Target, replication factor A protein 3 from Mucorales (possibly a single domain of it): MDKPTPRINSSLREKYIGQTVRVIGKLVSLSGDTAVLESTDNGQILVHVNGESRWGTDYIEVIGQVEPDFTLKEFKTTNLGNDFS

Starting antibody Fv: VH: EVQLQESGPSLVKPSQTLSLTCSVTGDSISRNAWSWIRKFPGNKLEYMGYIGIHGSTYYHPSLKSRISITRDTSKNQYYLQLNSVTTEDTATYYCARWDDDYWGQGTSVTVSS VL: DIVLTQSPATLSVTPGDSVSLSCRASQSIGSFLHWYQQKSHESPRLLIKYASQSISGIPSRFSGSGSGTDFTLSINSVETEDFGMYFCQQAFSSTQTFGGGTKLEIK

Predicted starting complex, target first:
């Protein structure tokens, strides 16, 4: 296994700038080309969506790159359903 | 054009429940997230909480034991309920679309015996 | 809670002056900072979101800059309709907070 994608919460974003990460969050808002997730530590994560992603459930896993402004550039989403954990 | 309007009582007695309604036109309540914010005398703003696009909620920890935000998508309305009010809850209450430029006009609520 | 400190508390200007309003966060919040204007007897009006993103319908004389802990709202060539309160808001945490405001008054 070469390099598993780390799962982080919102507080760790600064340490992972430029890296691809996994974030699980609760969908708060979806508008145009952005989504906002509430991370497990109650941080807000702005996701720049790739336009083809489906955001159909309350809980979403996002794989994306952490940007210097603490936003996430989305590569892939996975709908996790409407129950937590 | 999206418009929000708060309605409810302007005077509530201590220990009672404050109930406010936000009526939304020009947008579907189910397609967005919606907030309640209040402004105290002296121009201090407090973010109270929100209801998200799928109906889940977040509440400010200082209010969590006595706040409820709900919605009725068939009426295109969402609601604030604040239990056990005190005079410190006297404020102008705003409904607003989540982090957006659409706010209601505000409704002044006084908590007084 | 994340504390936002706005300065100055009051700023008196002549129309045509250019001004800068400061907002400082108690911890790094990336670019998760919004600016609002509130005139007397009006609701807050969003001017800038995410530190520097422009809002449709807001005059171009308003601009935002900064990241991390130090943020600035700039108004180039203040007009008489600009007086009122200015608030910053952080959206880094679900426990969102507002600054105490800067009052811009026409001299």
């Amino acid at each position: 296994m070469d390099k598993p994608t780390p799962r982080i919460n919102s507080s760790l974003r600064e340490k992972y700038i430029g890296q691809t990460v996994r974030v699980i969050g609760k969908l708060v808002s979806l508008s145009g080309d952005t989504a906002v997730l509430e991370s497990t530590d109650n941080g807000q994560i702005l996701v720049h969506v790739n336009g083809e992603s489906r955001w159909g459930t309350d809980y979403i896993e996002v794989i994306g790159q952490v940007e210097p402004d603490f936003t996430l550039k989305e590569f892939k989403t996975t709908n996790l359903g409407n129950d937590f954990s | 054009e999206v418009q929000l309007q708060e309605s409810g009582p302007s005077l509530v007695k201590p220990s009672q429940t404050l109930s406010l309604t936000c009526s939304v036109t020009g947008d579907s309540i189910s397609r967005n997230a919606w907030s309640w914010i209040r402004k105290f005398p002296g121009n201090k703003l407090e973010y109270m909480g929100y209801i998200g696009i799928h109906g889940s909620t977040y509440y400010h920890p200082s209010l969590k034991s006595r706040i409820s935000i709900t919605r009725d998508t068939s009426k295109n309305q969402y609601y604030l309920q604040l239990n056990s009010v005190t005079t410190e809850d006297t404020a102008t209450y705003y409904c607003a679309r989540w982090d957006d430029d659409y706010w209601g006009q505000g409704t002044s609520v006084t908590v007084s015996s | 809670d994340i504390v936002l400190t706005q300065s100055p508390a009051t700023l008196s200007v002549t129309p045509g002056d250019s001004v800068s309003l400061s907002c400082r966060a108690s911890q790094s919040i990336g670019s998760f900072l919004h600016w609002y204007q509130q005139k007397s007897h009006e609701s807050p009006r969003l001017l800038i979101k995410y530190a520097s993103q422009s809002i449709s319908g807001i005059p171009s004389r308003f601009s935002g800059s900064g990241s991390g802990t130090d943020f600035t709202l700039s108004i180039n060539s203040v007009e008489t309709e600009d007086f009122g309160m200015y608030f910053c808001q952080q959206a880094f945490s679900s426990t969102q907070t507002f600054g105490g405001g800067t009052k811009l008054e026409i001299k």

The site centres on target strand residues Lys26 to Leu30, Val36, Glu38, Asn42 to Gln44, Leu46, Phe70 and Thr71, bordered by a helix carrying Arg13 and loops carrying Asp58 and Asp69. The heavy chain (HC) gathers around Val28, while the light chain (LC) covers Asn42, Gln44, Leu46 and Phe70. Residues without a chain label belong to the target, and numbering runs sequentially along each chain, not by an antibody scheme.

Every structure and every effect described here is computed, not measured. Each mutant is compared with the parent, the best design up to that point.

## Mutant 1: HC 58 and LC 32

HC Tyr58 grazes Glu38 and Asn42, while LC Phe32 rests against Leu46, Phe70 and Thr71. Together, HC p.Tyr58Asp and LC p.Phe32Met are expected to weaken binding greatly. No reliable complex emerges, and the parent stays. Aspartate may be repelled by Glu38, and methionine may cover the hydrophobic patch less well than a ring, but the effects cannot be separated.

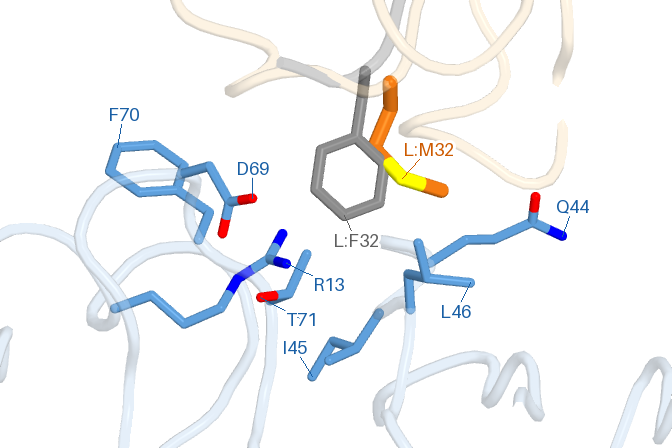
LC p.Phe32Met near Leu46, Phe70 and Thr71, with the old side chain gray, the new one orange and target residues blue. Each close-up shows one of several predicted models, with close polar atoms joined by dashes; the discussion ignores those that don't recur across predictions.

## Mutant 2: LC 50 and LC 94

LC Tyr50 lies against Leu46, and LC Ser94 hydrogen bonds to Glu38, Asn42 and Gln44. Binding is modelled for LC p.Tyr50Arg with LC p.Ser94Asn, which hurt it severely. The binder has no dependable placement, and neither edit is kept. A charge beside leucine could be costly, as could a larger residue in serine's close polar network.

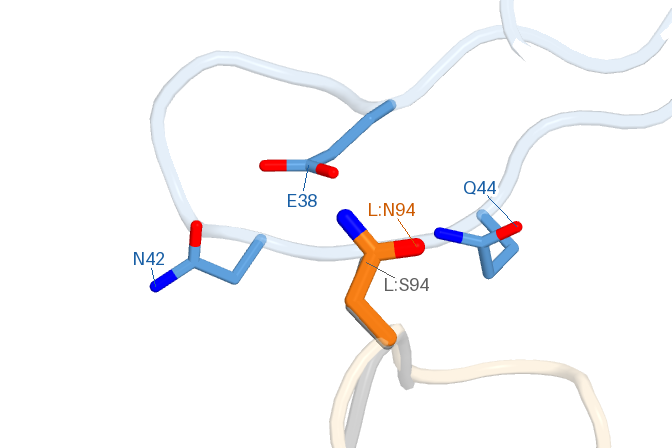
LC p.Ser94Asn laid onto the earlier design's pose, with Glu38, Asn42 and Gln44.

## Mutant 3: LC 29

The binder is changed by LC p.Ile29Met, at a residue that only brushes Phe70. What follows for predicted binding is essentially no net effect. Methionine makes the same marginal contact, so a flexible hydrophobic chain of similar size seems an adequate substitute. The parent keeps isoleucine.

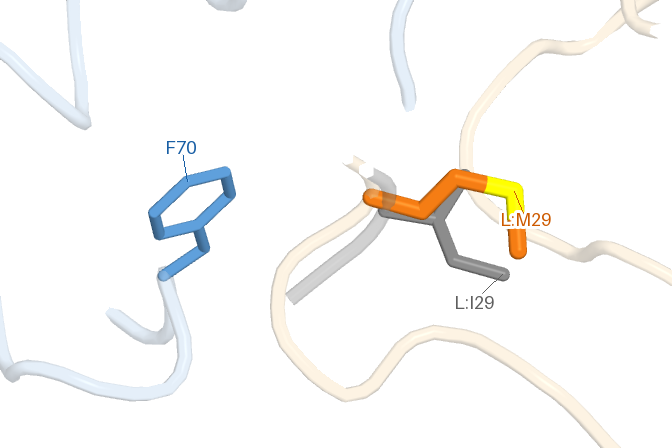
LC p.Ile29Met beside Phe70.

## Mutant 4: LC 31

LC Ser31 forms a backbone-to-backbone hydrogen bond with Asp69. LC p.Ser31Lys is expected to weaken binding, and is dropped. Lysine holds no lasting contact with the target. A positive charge near aspartate looks attractive, but no steady salt bridge forms, and the long side chain may disturb the backbone pairing.

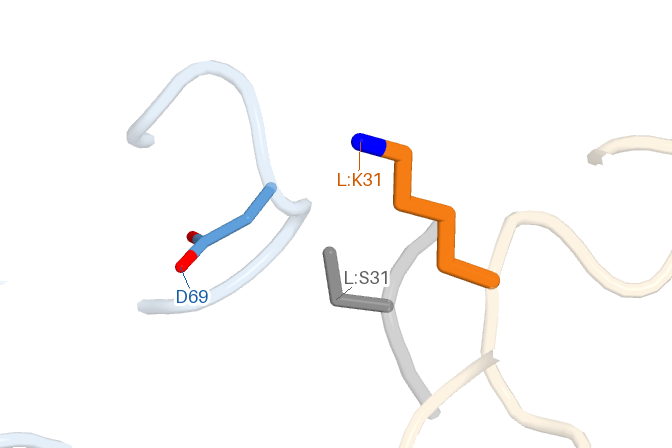
LC p.Ser31Lys beside Asp69.

## Mutant 5: HC 33 and HC 53

HC Ala33 touches Val28. HC Ile53 sits against Leu27 and Val28 and pairs its backbone with that of Val28. Binding is modelled for HC p.Ala33Leu with HC p.Ile53Asp, which hurt it badly. The pose is uncertain, and both edits are discarded. Leucine may crowd Val28, and aspartate would put a charge against hydrophobic side chains; either could be responsible.

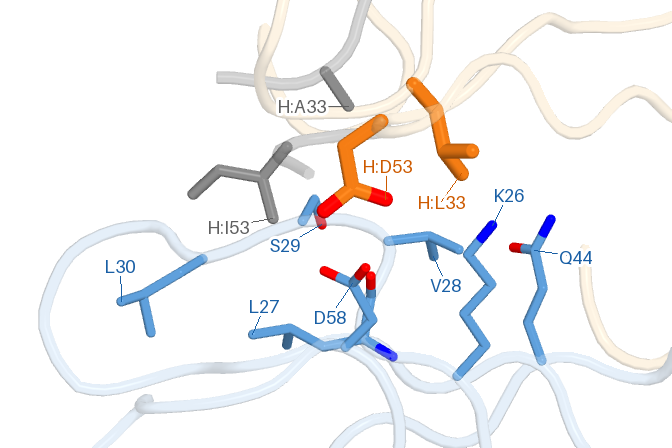
HC p.Ile53Asp and HC p.Ala33Leu near Leu27, Val28 and Ser29.

## Mutant 6: HC 58 and LC 92

The binder is changed by HC p.Tyr58Trp and LC p.Phe92Tyr. HC Tyr58 skims Glu38 and Asn42; LC Phe92 leans on Arg13 and Phe70 and bonds to Gln44 backbone to backbone. What follows for predicted binding is enhancement, and this mutant becomes the parent.

HC Trp58 hydrogen bonds to Asn42, as LC Ser93 and LC Thr95 now do, while LC Ser94 gives up its bond to Glu38 and one to the Asn42 backbone. LC Tyr92 retains Phe70 and Gln44 but leaves Arg13. The richer network around Asn42 may explain the gain, though the credit belongs to the pair.

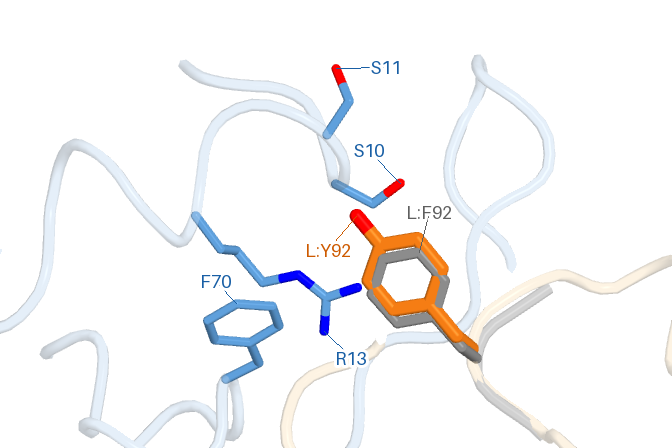
LC p.Phe92Tyr with Ser10, Ser11, Arg13 and Phe70.

## Mutant 7: HC 56 and LC 29

HC Ser56 rests on Lys26, and LC Ile29 lies at the edge of Phe70. HC p.Ser56Asn with LC p.Ile29Thr is expected to weaken binding sharply. No trustworthy arrangement is found, so the parent stands. Threonine may deprive the LC loop of hydrophobic support, or asparagine may fit poorly by Lys26.

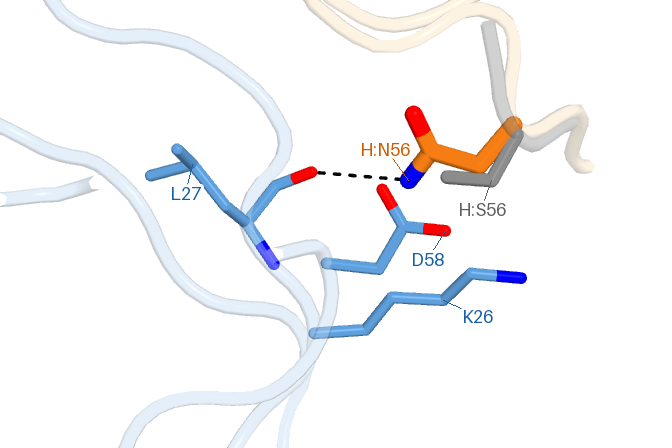
HC p.Ser56Asn with Lys26, Leu27 and Asp58.

## Mutant 8: HC 31 and LC 95

HC Arg31 just reaches Leu30, and LC Thr95 hydrogen bonds to Asn42. Binding is modelled for HC p.Arg31Met with LC p.Thr95Asn, which hurt it and are not retained. HC Met31 remains peripheral. LC Asn95 loses steady contact, and bonds to Asn42 from HC Trp58 and LC Ser93 also disappear. This suggests damage to the Asn42 network, although neither edit is tested alone.

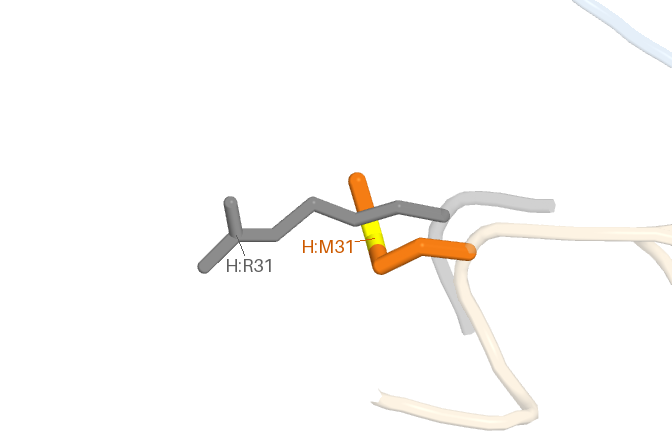
HC p.Arg31Met, with no target residue near enough to draw.

## Mutant 9: LC 29

The binder is changed by LC p.Ile29Phe, again at the fringe of Phe70. What follows for predicted binding is major impairment, so isoleucine stays.

The new ring hardly meets Phe70. LC Tyr92 trades Phe70 for Arg13 and the Ser10 backbone. LC Ser94 regains Glu38, but HC Trp58 and LC Ser93 lose bonds to Asn42. A rigid ring probably displaces the neighbouring loop where flexible methionine can adapt.

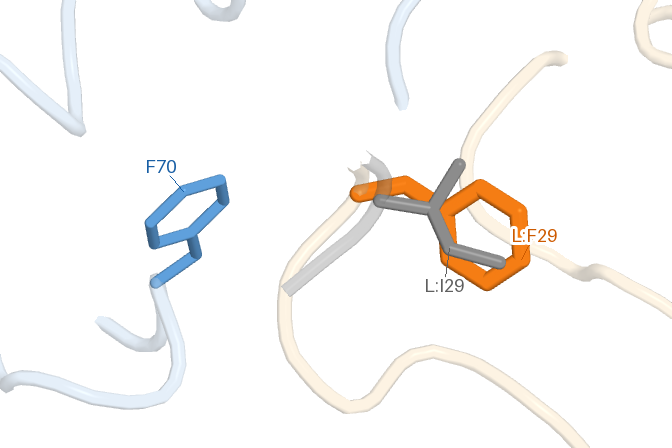
LC p.Ile29Phe beside Phe70.

## Mutant 10: HC 52

HC Gly52, having no side chain, scarcely contacts Val28. HC p.Gly52Ala is expected to improve binding, and it enters the parent. The added methyl group settles against Val28, and LC Tyr92 recovers contact with Arg13. Alanine probably fills a small hydrophobic gap and may also steady the loop.

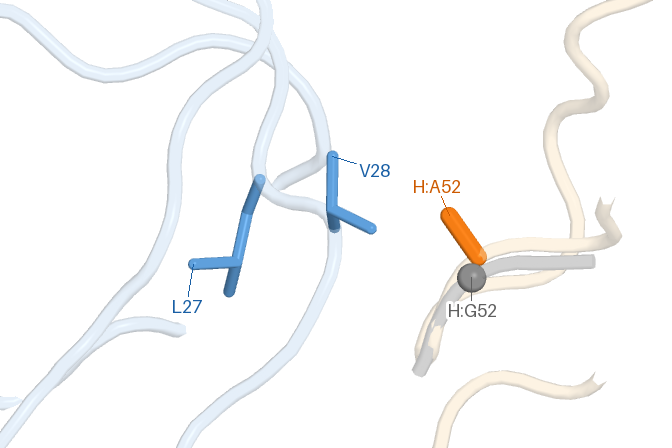
HC p.Gly52Ala with Leu27 and Val28.

## Mutant 11: HC 98

HC Trp98 spans Val28, Val36 and Gln44. Binding is modelled for HC p.Trp98Phe, which helps it and is carried forward. Phenylalanine keeps both valines but releases Gln44, against which LC Ser94 now packs. The smaller ring seems sufficient for the hydrophobic surface, and may leave Gln44 room to settle against the light chain.

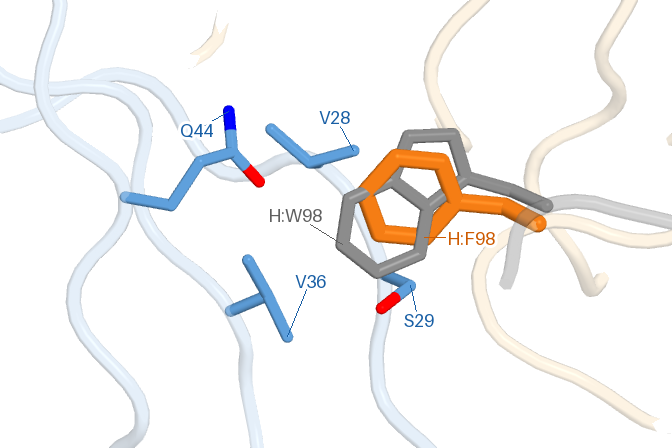
HC p.Trp98Phe with Val28, Ser29, Val36 and Gln44.

## Mutant 12: LC 93 and LC 96

The binder is changed by LC p.Ser93Asn and LC p.Gln96Asn. LC Ser93 hydrogen bonds to the side chain and backbone of Asn42, while LC Gln96 grazes Gln44. What follows for predicted binding is little net change, and the parent is retained.

LC Asn93 only skims Asn42 to Gln44. The HC Trp58 bond to Asn42 and an HC Tyr50 bond to Gln44 are lost. In exchange, LC Asn96 and the LC Ala91 backbone bond to Gln44, and LC Phe32 reaches Ile45. Gains and losses appear to cancel.

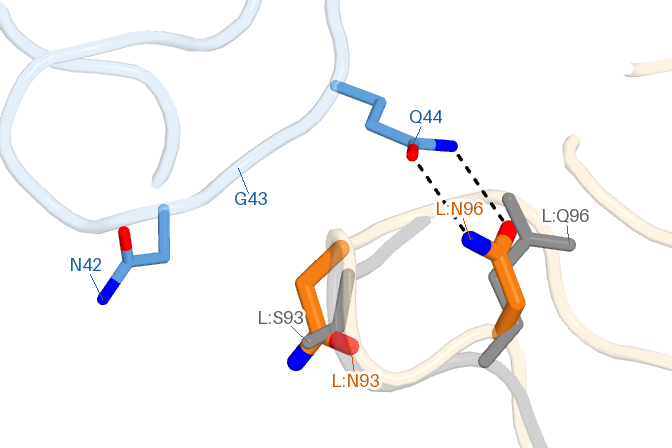
LC p.Ser93Asn and LC p.Gln96Asn with Asn42, Gly43 and Gln44.

## Mutant 13: HC 53

HC Ile53 contacts Leu27 and Val28 and shares a backbone hydrogen bond with the latter. HC p.Ile53Leu is expected to leave binding about as it is, and is not adopted. Leucine stops packing against Val28 but preserves the Leu27 contact and the backbone bond, which may matter more than the exact branching.

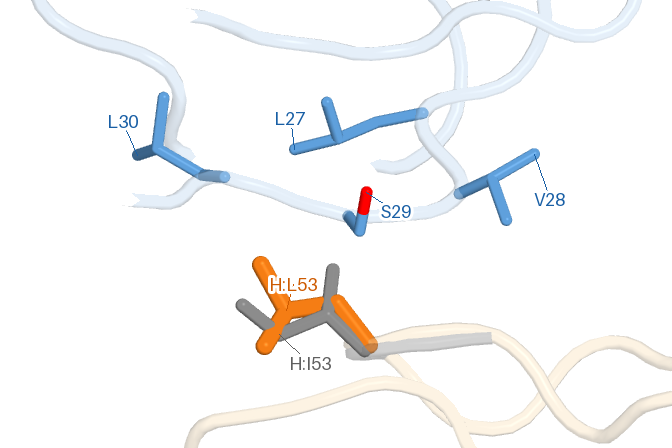
HC p.Ile53Leu along Leu27 to Leu30.

## Mutant 14: HC 33

HC Ala33 meets Val28 with its methyl group. Binding is modelled for HC p.Ala33Met, which hurts it greatly, so alanine remains. Methionine still touches Val28, but HC Phe98 loses that contact, LC Ser93 loses a bond to Asn42, and LC Ser94 no longer packs against Gln44. The space seems too tight for a long side chain, consistent with the leucine in mutant 5.

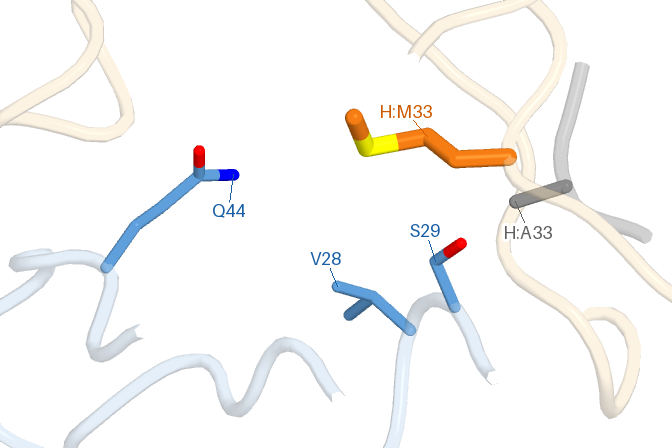
HC p.Ala33Met with Val28, Ser29 and Gln44.

## Mutant 15: LC 96

The binder is changed by LC p.Gln96Thr, at a residue in light contact with Gln44. What follows for predicted binding is impairment, and the edit is set aside. Threonine has no stable target contact, and Gln44 loses both its bond to HC Tyr50 and its packing with LC Ser94. An amide here, whether glutamine or the asparagine of mutant 12, may help hold Gln44 in place.

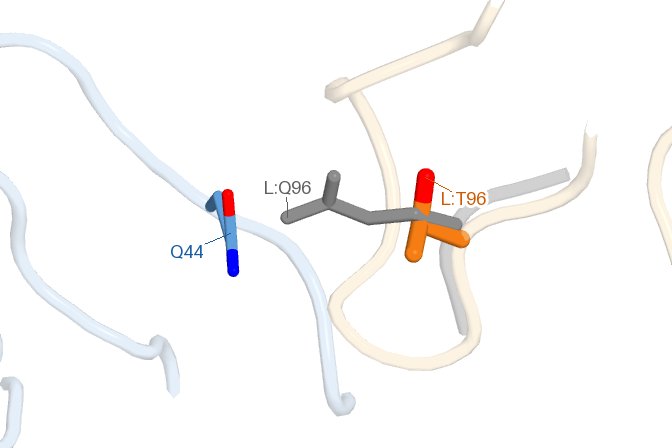
LC p.Gln96Thr beside Gln44.

## Mutant 16: HC 56

HC Ser56 lies against Lys26. HC p.Ser56Thr is expected to leave binding roughly unchanged, and the parent keeps serine. Threonine gives up Lys26 and just brushes Asp58, suggesting that the lysine contact contributes little.

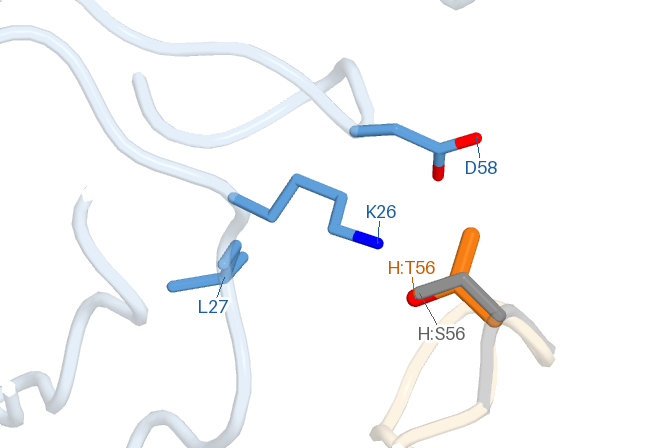
HC p.Ser56Thr with Lys26, Leu27 and Asp58.

## Mutant 17: HC 57

HC Thr57 has no persistent contact with the target. Binding is modelled for HC p.Thr57Ser, which neither helps nor hurts it appreciably and is left out. Serine also stays clear of the target. Neighbouring HC Ser56 loses Lys26, again suggesting that this contact is dispensable.

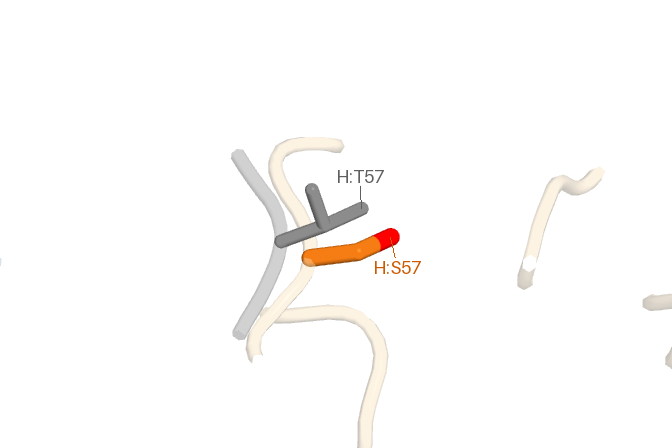
HC p.Thr57Ser, with no target residue close enough to be shown.

## The resulting design

The best design is mutant 11, carrying HC p.Gly52Ala, HC p.Tyr58Trp, HC p.Trp98Phe and LC p.Phe92Tyr. Its predicted binding is far better than that of the starting Fv, and its interface is modelled with confidence.

Final sequence: VH: EVQLQESGPSLVKPSQTLSLTCSVTGDSISRNAWSWIRKFPGNKLEYMGYIAIHGSTWYHPSLKSRISITRDTSKNQYYLQLNSVTTEDTATYYCARFDDDYWGQGTSVTVSS VL: DIVLTQSPATLSVTPGDSVSLSCRASQSIGSFLHWYQQKSHESPRLLIKYASQSISGIPSRFSGSGSGTDFTLSINSVETEDFGMYFCQQAYSSTQTFGGGTKLEIK

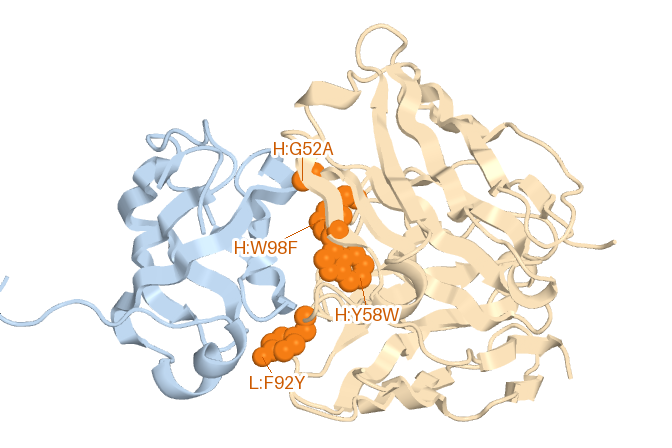
The whole final complex, with the target pale blue, the binder pale orange and side chains that differ from the start as orange spheres.

## What the target wants

Around Val28, the predictions favor closely fitted hydrophobic groups: alanine at HC 33 and HC 52, phenylalanine at HC 98, and isoleucine or leucine at HC 53 with its backbone bond intact. HC Tyr50 adds packing there and bonds to Glu38 and Gln44.

At Asn42 and Gln44, they favor neutral hydrogen-bonding residues: HC Trp58, the small hydroxyl side chains of LC 93 to 95, and an amide at LC 96. Over Leu46 and Phe70, the best design uses aromatic rings at LC 32, 50 and 92, although these are only ever edited in pairs with other positions.

The predictions argue against a long side chain at HC 33, a ring at LC 29, lysine at LC 31 and threonine at LC 96. Charges beside the hydrophobic patches also look unfavorable, on the weaker evidence of paired edits. HC 56 and HC 57 accept swaps between serine and threonine. Throughout, the favored side chains are those that fit their own space without displacing their neighbours' contacts.